Changing a minibinder against a Deinococcus DUF664 protein

The target was a DUF664 domain-containing protein from Deinococcus: MKGAPMSIKAFLLQQFETEHQAFVQALKGIPEEQFSRASPCGGHSAAWMALHILDWTRLYLPEEQGGGPKATYAYLGWENEPWTQALKGEAAMSEATSQETILAALEAALAQAREGYARIPEQGFAPEYQIQTPFGERVLSDSLARQLRHIAYHRGQAVLLQRQL

The starting design was a minibinder of 72 residues in three helices: MKSARERRAEARLDRLYRALLRSSPNGKLSPRDRRELRFAVLFALEMISEPADDPAAERRFDEMVDRYLARR

Predicted starting complex, target first:
């Protein structure tokens, strides 16, 4: 008997929920006194990882779903470059912001993203539906898949950092 | 140490940013230009996060930047 196949939207949202929960839990496992410190191998801090994923999460959402011009983007990956400084808002968080504040903001951004994606109709996740930008068309399902890989990458770094403490 | 790919992406973003500043009143980006700059940064970050160089993707990014600047 043929059942309804899991849709692309349902699959991606299931993966989104799973990966985001795992990422947040990995970050919560890092002690407050170590949260903003560089990793033992000289990599980024857990605070940076949280802020980085927060900013990418907001950037991926269409404006009507909670991203857009009011968001600040201090940690996209080029923090000291002039174009990043032009993107920072007045109230941008930093790695010096408390662990509690950073994690609360990350959890809020992830919840907002999940809700925003859930409101997008199934057809919005099809390969033929494109989001128009000044730089061309984006396919939402592809962007979300890239975001999932990116979150998993930094979750791995957070887990490694925790094990090295 | 930055890779050659990362250095190229930075040069492209710098080119875009400077062009936007030259056309901006008071040397500040408009809200629209700030929004579009962050999309350009997103495309650049996605491009350099791939396992290997993709010259076709780099050319497409350059073309998108050129189209954006021409349409302003």
């Amino acid at each position: 008997m043929k059942g309804a196949p899991m849709s692309i939207k349902a699959f991606l949202l299931q993966q989104f929920e799973t990966e985001h929960q795992a990422f947040v839990q990995a970050l919560k496992g890092i002690p407050e006194e170590q949260f903003s410190r560089a990793s033992p191998c000289g990599g980024h801090s857990a605070a940076w990882m949280a802020l980085h994923i927060l900013d990418w999460t907001r950037l991926y959402l269409p404006e009507e779903q909670g991203g857009g011009p009011k968001a600040t983007y201090a940690y996209l990956g080029w923090e000291n470059e002039p174009w990043t400084q032009a993107l920072k808002g007045e109230a941008a968080m930093s790695e010096a912001t408390s662990q509690e504040t950073i994690l609360a903001a990350l959890e809020a951004a992830l919840a907002q993203a999940r809700e925003g994606y859930a409101r997008i109709p199934e057809q919005g996740f099809a390969p033929e539906y494109q989001i128009q930008t000044p730089f061309g068309e984006r396919v939402l399902s592809d962007s979300l898949a890239r975001q999932l890989r990116h979150i998993a990458y930094h979750r791995g770094q957070a887990v490694l950092l925790q094990r090295q403490l | 140490m930055k890779s050659a790919r990362e250095r190229r992406a930075e040069a492209r973003l710098d080119r875009l940013y400077r062009a936007l500043l030259r056309s901006s009143p008071n040397g500040k980006l408009s809200p629209r230009d700030r929004r579009e700059l962050r999309f350009a940064v997103l495309f650049a970050l996605e491009m350099i996060s791939e396992p290997a160089d993709d010259p076709a993707a780099e050319r497409r990014f350059d073309e998108m930047v050129d189209r954006y600047l021409a349409r302003r």

The site on the target was rich in aromatic and nonpolar side chains. On one side, target W78, W83 and L87 met the binder's first and second helices. In the middle, target W56, L59 and Y60 lay against the second helix. On the other side, a target loop carrying P134 and F135 met parts of all three helices, while target R146 paired with binder E46 and E50.

Nothing was tested in the laboratory; all structures and effects on binding were model predictions. Each variant was compared with the parent sequence, meaning the best design up to that point.

The first variant combined L13Y and Y17V in the first helix, and in silico it looked like a large downgrade. Binder L13 had rested against target W78 and W83, and binder Y17 against target P82, W83 and A86. The variant could not be placed reliably on the target. Crowding at position 13 or lost aromatic surface at position 17 may have been responsible, and both changes were discarded.

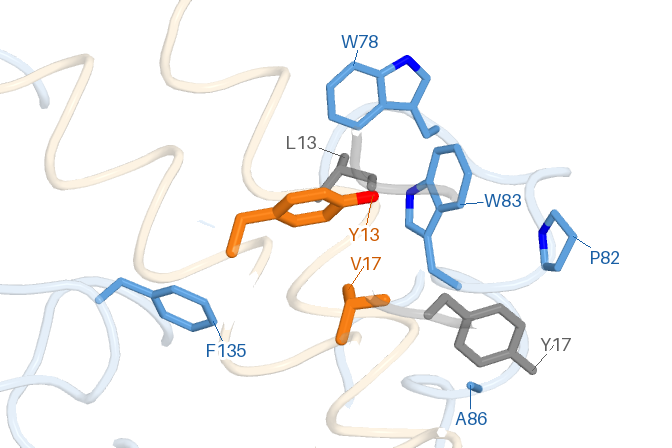
L13Y and Y17V overlaid on the parent pose near target W78, P82 and W83, with old side chains gray, new ones orange and target residues blue. In every panel, a dashed line is a polar contact in that particular model; a bond that most other predictions lack is treated as absent in the text.

In simulations of the complex, the variant with R38Q and V41P was predicted to bind far less favorably than the parent sequence. In the second helix, binder R38 had touched target L59, Y73 and L87, and binder V41 had touched target W78. No dependable complex emerged. Proline lacks the backbone hydrogen that a helix needs, making it a plausible cause, although the loss of arginine could also have mattered.

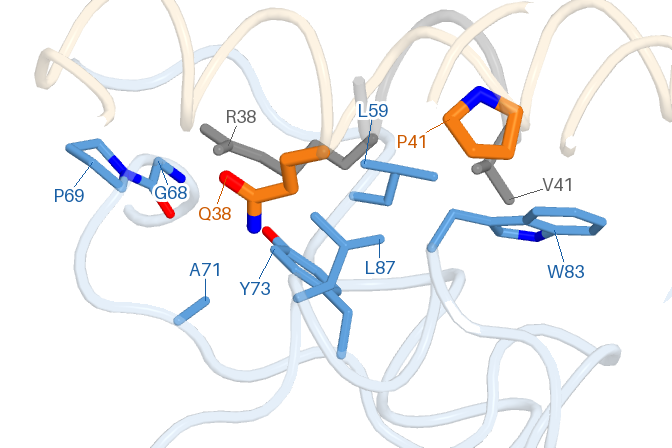
R38Q and V41P overlaid on the parent pose, with target L59, Y73, W83 and L87.

With R34M and R38K, the binder was predicted to engage the target much less readily. Binder R34, also in the second helix, had hydrogen bonded to the backbone of target A86 and L87. A methionine side chain could not donate those bonds, and lysine at position 38 kept the charge but lost arginine's broad, flat tip. The binding geometry became uncertain, and the parent sequence stood.

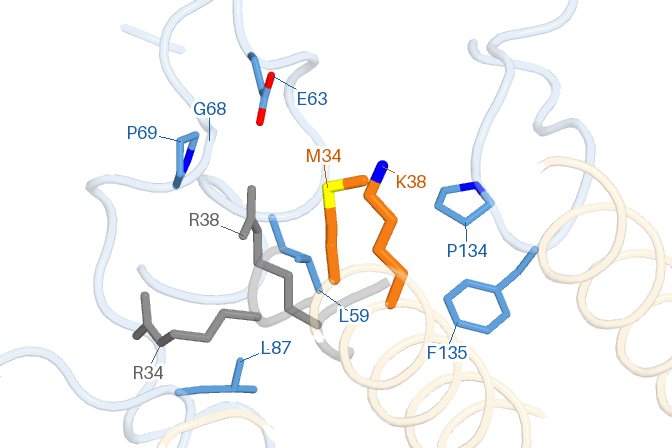
R34M and R38K superimposed on the parent pose, with target L59, E63, P69 and L87.

For R34S with R71H, the prediction was worse binding. Serine was probably too short to reach the target backbone as binder R34 had, while binder R71, in the third helix, had no consistent contact to lose. Suspicion therefore fell on position 34, though there was no trustworthy pose to inspect.

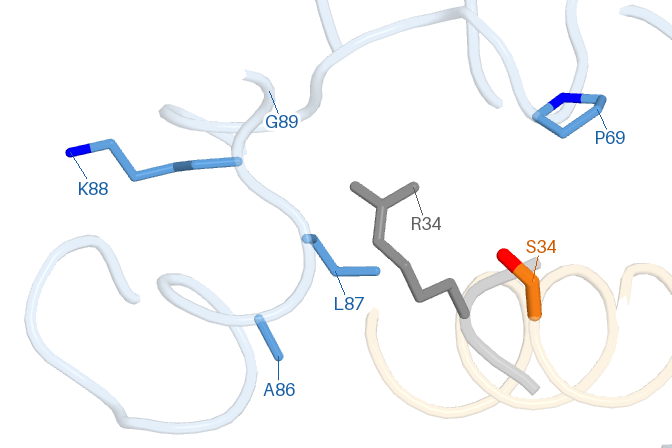
R34S overlaid on the parent pose beside target A86, L87 and K88.

When R34M was introduced alone, predicted binding weakened greatly. The model again found no settled placement, so this change was sufficient without R38K. In this parent sequence, the arginine's bonds to the backbone of target A86 and L87 apparently helped hold the binder in position.

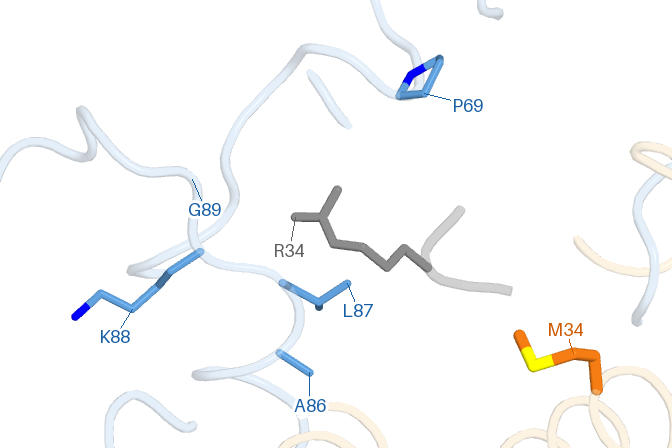
R34M overlaid on the parent pose beside target A86, L87 and K88.

Checked in silico, R34V with F39Y looked like a downgrade. Valine could not make those backbone bonds either, and tyrosine added a hydroxyl to a second-helix ring that had lain against target T133 and F135. With no reliable pose, the contacts could not explain why the loss was smaller than for R34M. The starting design remained the parent sequence.

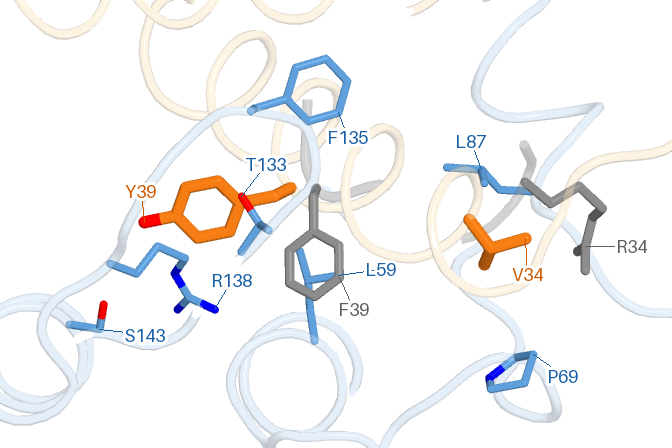
R34V and F39Y superimposed on the parent pose, with target L87, T133 and F135.

The S49W variant was computed to bind more favorably than the parent sequence. Binder S49, at the end of the second helix, had made no lasting contact, whereas the tryptophan reached target W56, H150 and Y153. Its large ring probably helped by covering aromatic surface that serine had left unused. The change was carried forward.

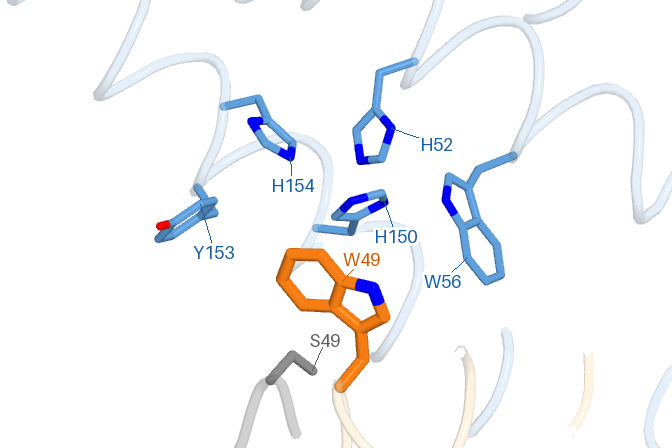
S49W among target H52, W56, H150, Y153 and H154.

Carrying E10H, the binder was expected to bind less readily. In the first helix, binder E10 had hydrogen bonded to target W78, despite lying near the like charge of target E81. Histidine still touched target W78 and W83 but bonded to E81 instead, and binder R35 gained contact with target P69. These apparent gains left the result without a clear explanation, and glutamate was retained.

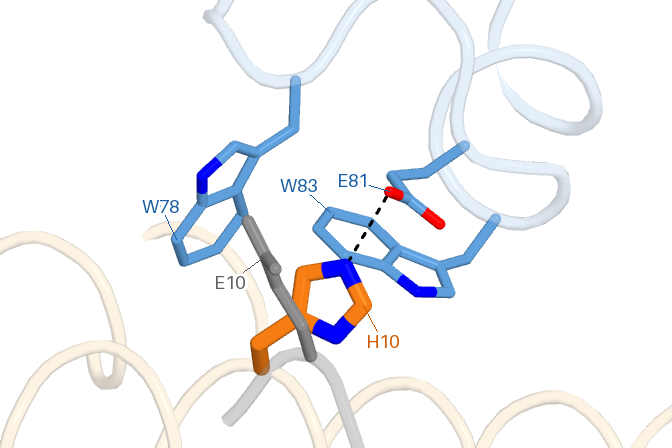
E10H beside target W78, E81 and W83.

The short answer for L37A was much worse predicted binding. Binder L37, in the second helix, had nestled against target W83 and L87, and the alanine variant had no well-defined position. Trimming leucine to a methyl group probably left a gap in this nonpolar patch.

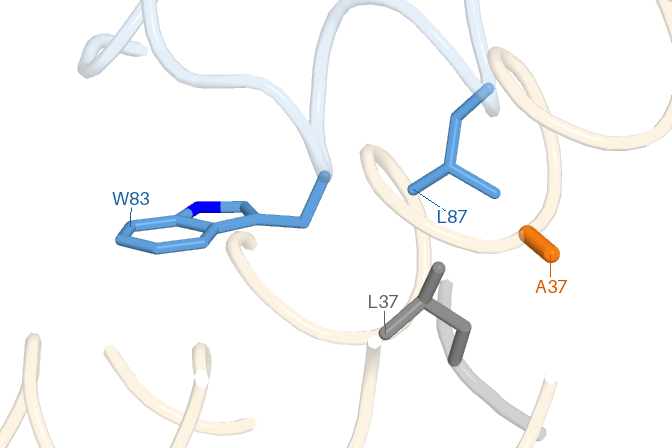
L37A overlaid on the parent pose against target W83 and L87.

When L37K and L45M were introduced together, computed binding fell sharply, and no convincing complex formed. Lysine brought a charge to the position facing target W83 and L87, while flexible methionine replaced binder L45, which had met target W56 and W78 two turns along the helix. The result fitted a need for nonpolar bulk at position 37, but did not separate the changes. Neither was kept.

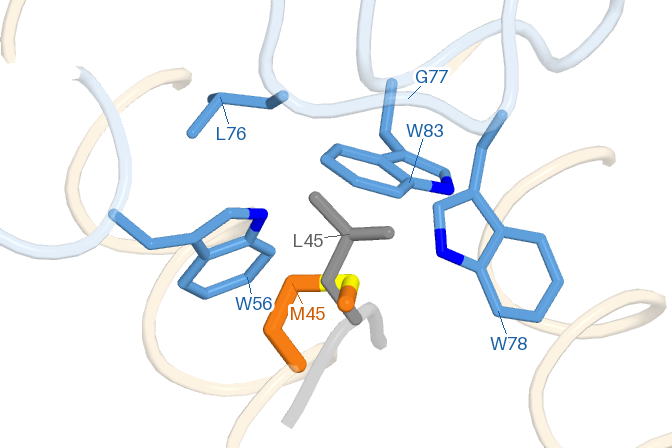
L45M with target W56, L76, G77 and W78.

In silico, E10A with W49G looked like a wash. Binder A10 still touched target W78, but lost the hydrogen bond, the contact with W83 and the charge repulsion from E81. Binder G49 gave up the aromatic contacts and only grazed target R146, while binder K2 gained a bond to the backbone of target G77. Gains near the first helix may have offset the loss of tryptophan. The parent sequence kept E10 and W49.

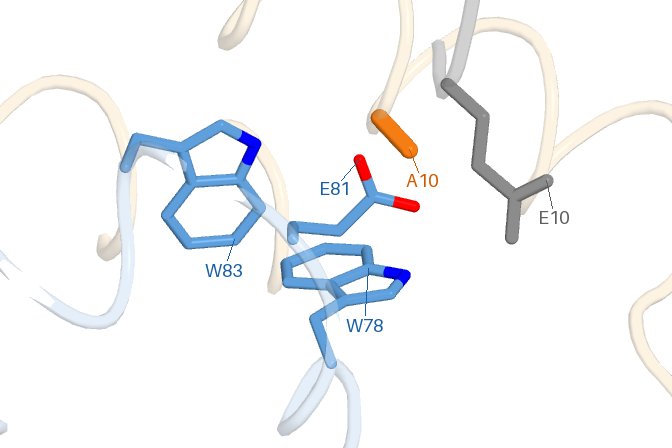
E10A beside target W78, E81 and W83.

In the simulated complex, the variant with L13M and I48V was predicted to bind more favorably than the parent sequence. Both positions kept their partners: binder M13 lay against target W78 and W83, and binder V48, late in the second helix, against W78. Elsewhere, binder L42 gained contact with target W56, binder E46 bonded to target Y60, and binder F61 reached target F135, although binder W49 lost target Y153. The pair may have let the helices settle differently, and both changes were carried forward.

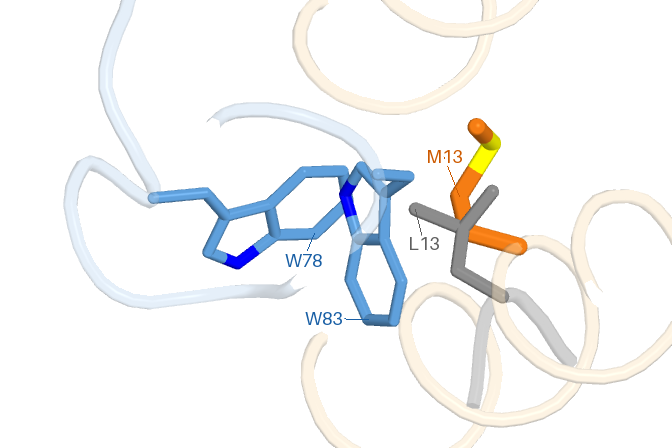
L13M against target W78 and W83.

With D14F and L42M, the binder was predicted to bind far less readily. Binder D14, in the first helix, had only brushed target W83, whereas binder L42, in the second, had sat among target W56, L59, Y60 and R138. The variant could not be positioned with confidence. Disturbed central packing or an intruding phenylalanine could each have been the cause, and both changes were dropped.

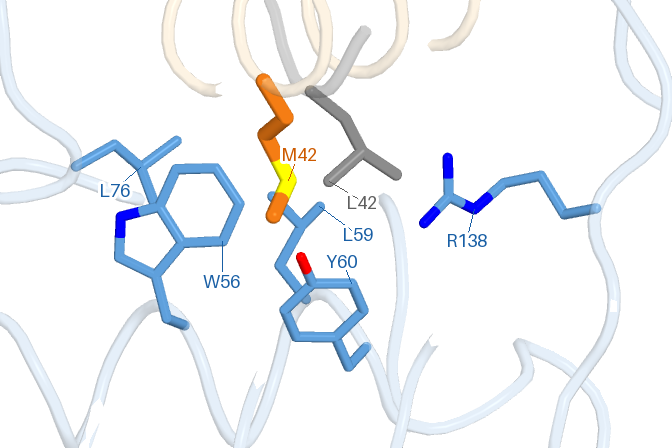
L42M overlaid on the parent pose among target W56, L59, Y60 and R138.

For V41Y with L42W, the prediction was better binding. Binder V41 had made only glancing contacts, but tyrosine fitted against target L76, W78, W83, T84 and L87 and hydrogen bonded to the backbone of G77. Binder W42 kept target L59 and exchanged leucine's other partners for P69, Y73, P134 and F135. The larger rings probably filled the middle of the site more completely.

Around them, binder E6 gained packing against target W78 and binder E50 formed a salt bridge with target R149, while binder L16, E36 and R38 lost their contacts with target F135, P134 and Y73, respectively. Both changes entered the parent sequence.

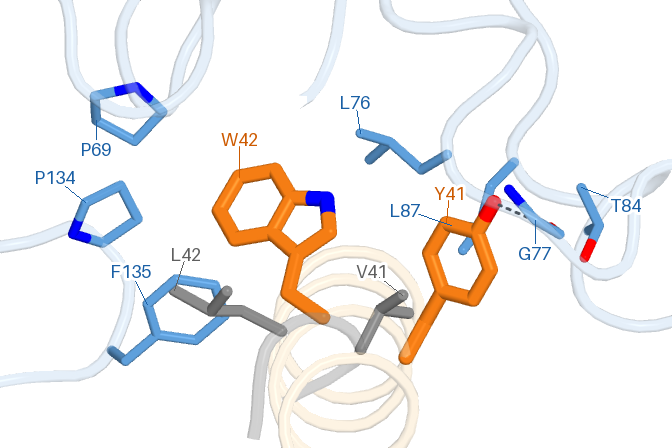
V41Y and L42W with target P69, L76, G77, T84, L87, P134 and F135.

When Y41T was introduced, modelled binding weakened. Threonine merely skimmed target W78, W83 and L87 and made no bond to G77. Binder E6 and V48 also lost their packing against target W78, as did binder E46 against target R146. This single change supported a role for the tyrosine, which was retained, though it did not distinguish the ring from its hydrogen bond.

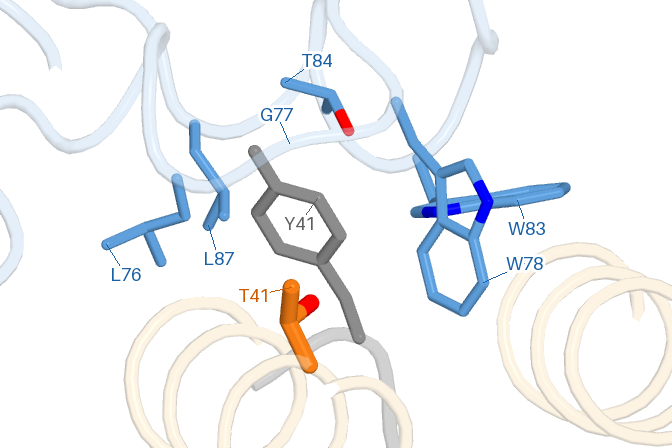
Y41T among target G77, W78, W83 and L87.

Checked in silico, R34L appeared to make little difference. In this parent sequence, binder R34 had only a light touch on target A86 and L87, and leucine behaved likewise. The backbone bonds of the starting design were already gone, perhaps because the remodelled interface no longer depended on them. Arginine stayed, but the cost of replacing it seemed to vary with the surrounding sequence.

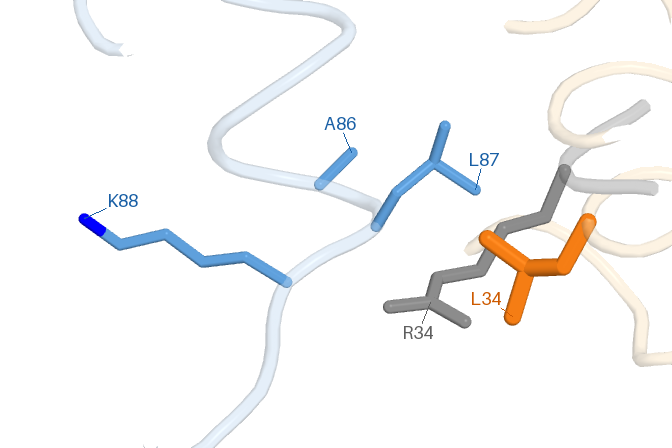
R34L beside target A86, L87 and K88.

The variant with Y41W and W49Q was computed to bind less favorably than the parent sequence. Binder W41 touched the same residues as tyrosine, but bonded to target T84 in place of the G77 backbone. Binder Q49 kept target W56 and lost H52 and H150. Either the shifted bond or the reduced aromatic contact could have accounted for the decline, and neither change was adopted.

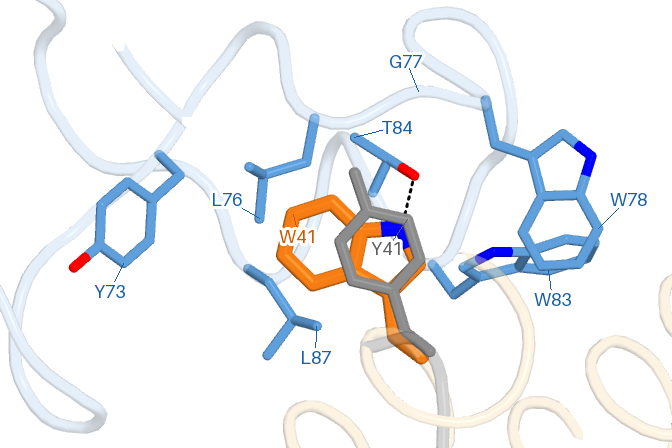
Y41W among target L76, G77, W78, W83 and T84.

Carrying Y17I and L45F, the binder was expected to engage the target much less readily. Binder Y17 had covered target P82, W83 and A86, and binder L45 had been tucked among target W56, L76, G77 and W78. No reliable arrangement was found. Isoleucine may have covered too little, or phenylalanine may have been too bulky for the space.

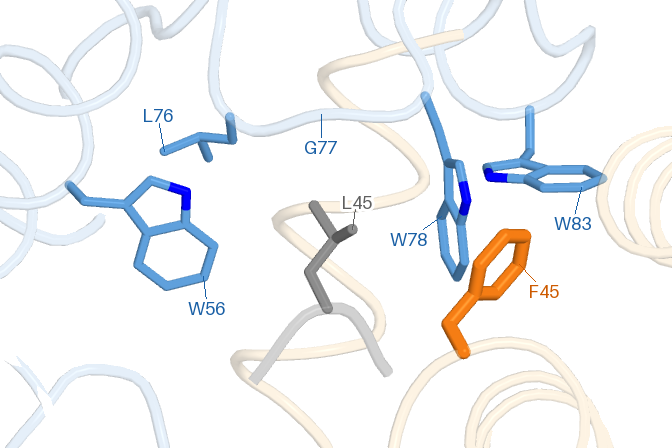
L45F overlaid on the parent pose among target W56, L76, G77 and W78.

The best design carried L13M, V41Y, L42W, I48V and S49W, and was predicted to bind far better than the starting design, with a confidently modelled interface.

Its sequence was: MKSARERRAEARMDRLYRALLRSSPNGKLSPRDRRELRFAYWFALEMVWEPADDPAAERRFDEMVDRYLARR

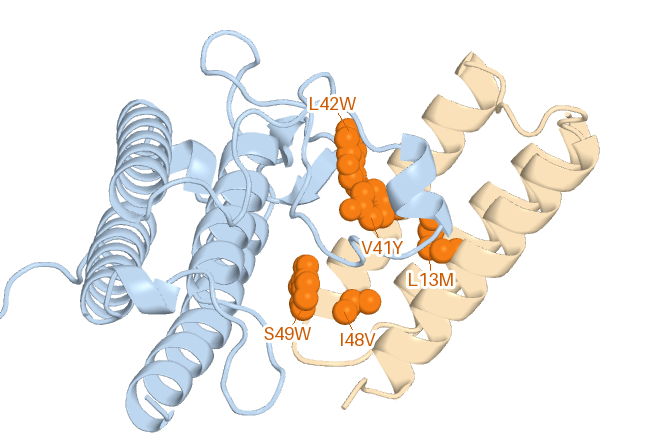
The whole final complex, with the target pale blue, the binder pale orange and side chains that differ from the start as orange spheres.

For this target, the predictions favored a binder whose second helix presented large aromatic side chains. Tyrosine at position 41 fitted among target L76, W78, W83 and L87 and bonded to the G77 backbone. Tryptophan at 49 covered target H52, W56 and H150. Tryptophan at 42 reached from target L59 to F135, although its benefit was never isolated. Leucines at binder 37 and 45 completed this nonpolar face. Binder E10, M13, Y17 and V48 gathered around target W78 and W83, and acidic residues at binder 46 and 50 matched target R138, R146 and R149.

The predictions disfavored small side chains at binder 37 and 41, histidine at 10, and loss of arginine at 34 while it still bonded to the target backbone. On the weaker evidence of paired changes, they also argued against proline within the second helix, a charge at 37, and replacing binder Y17 or L45.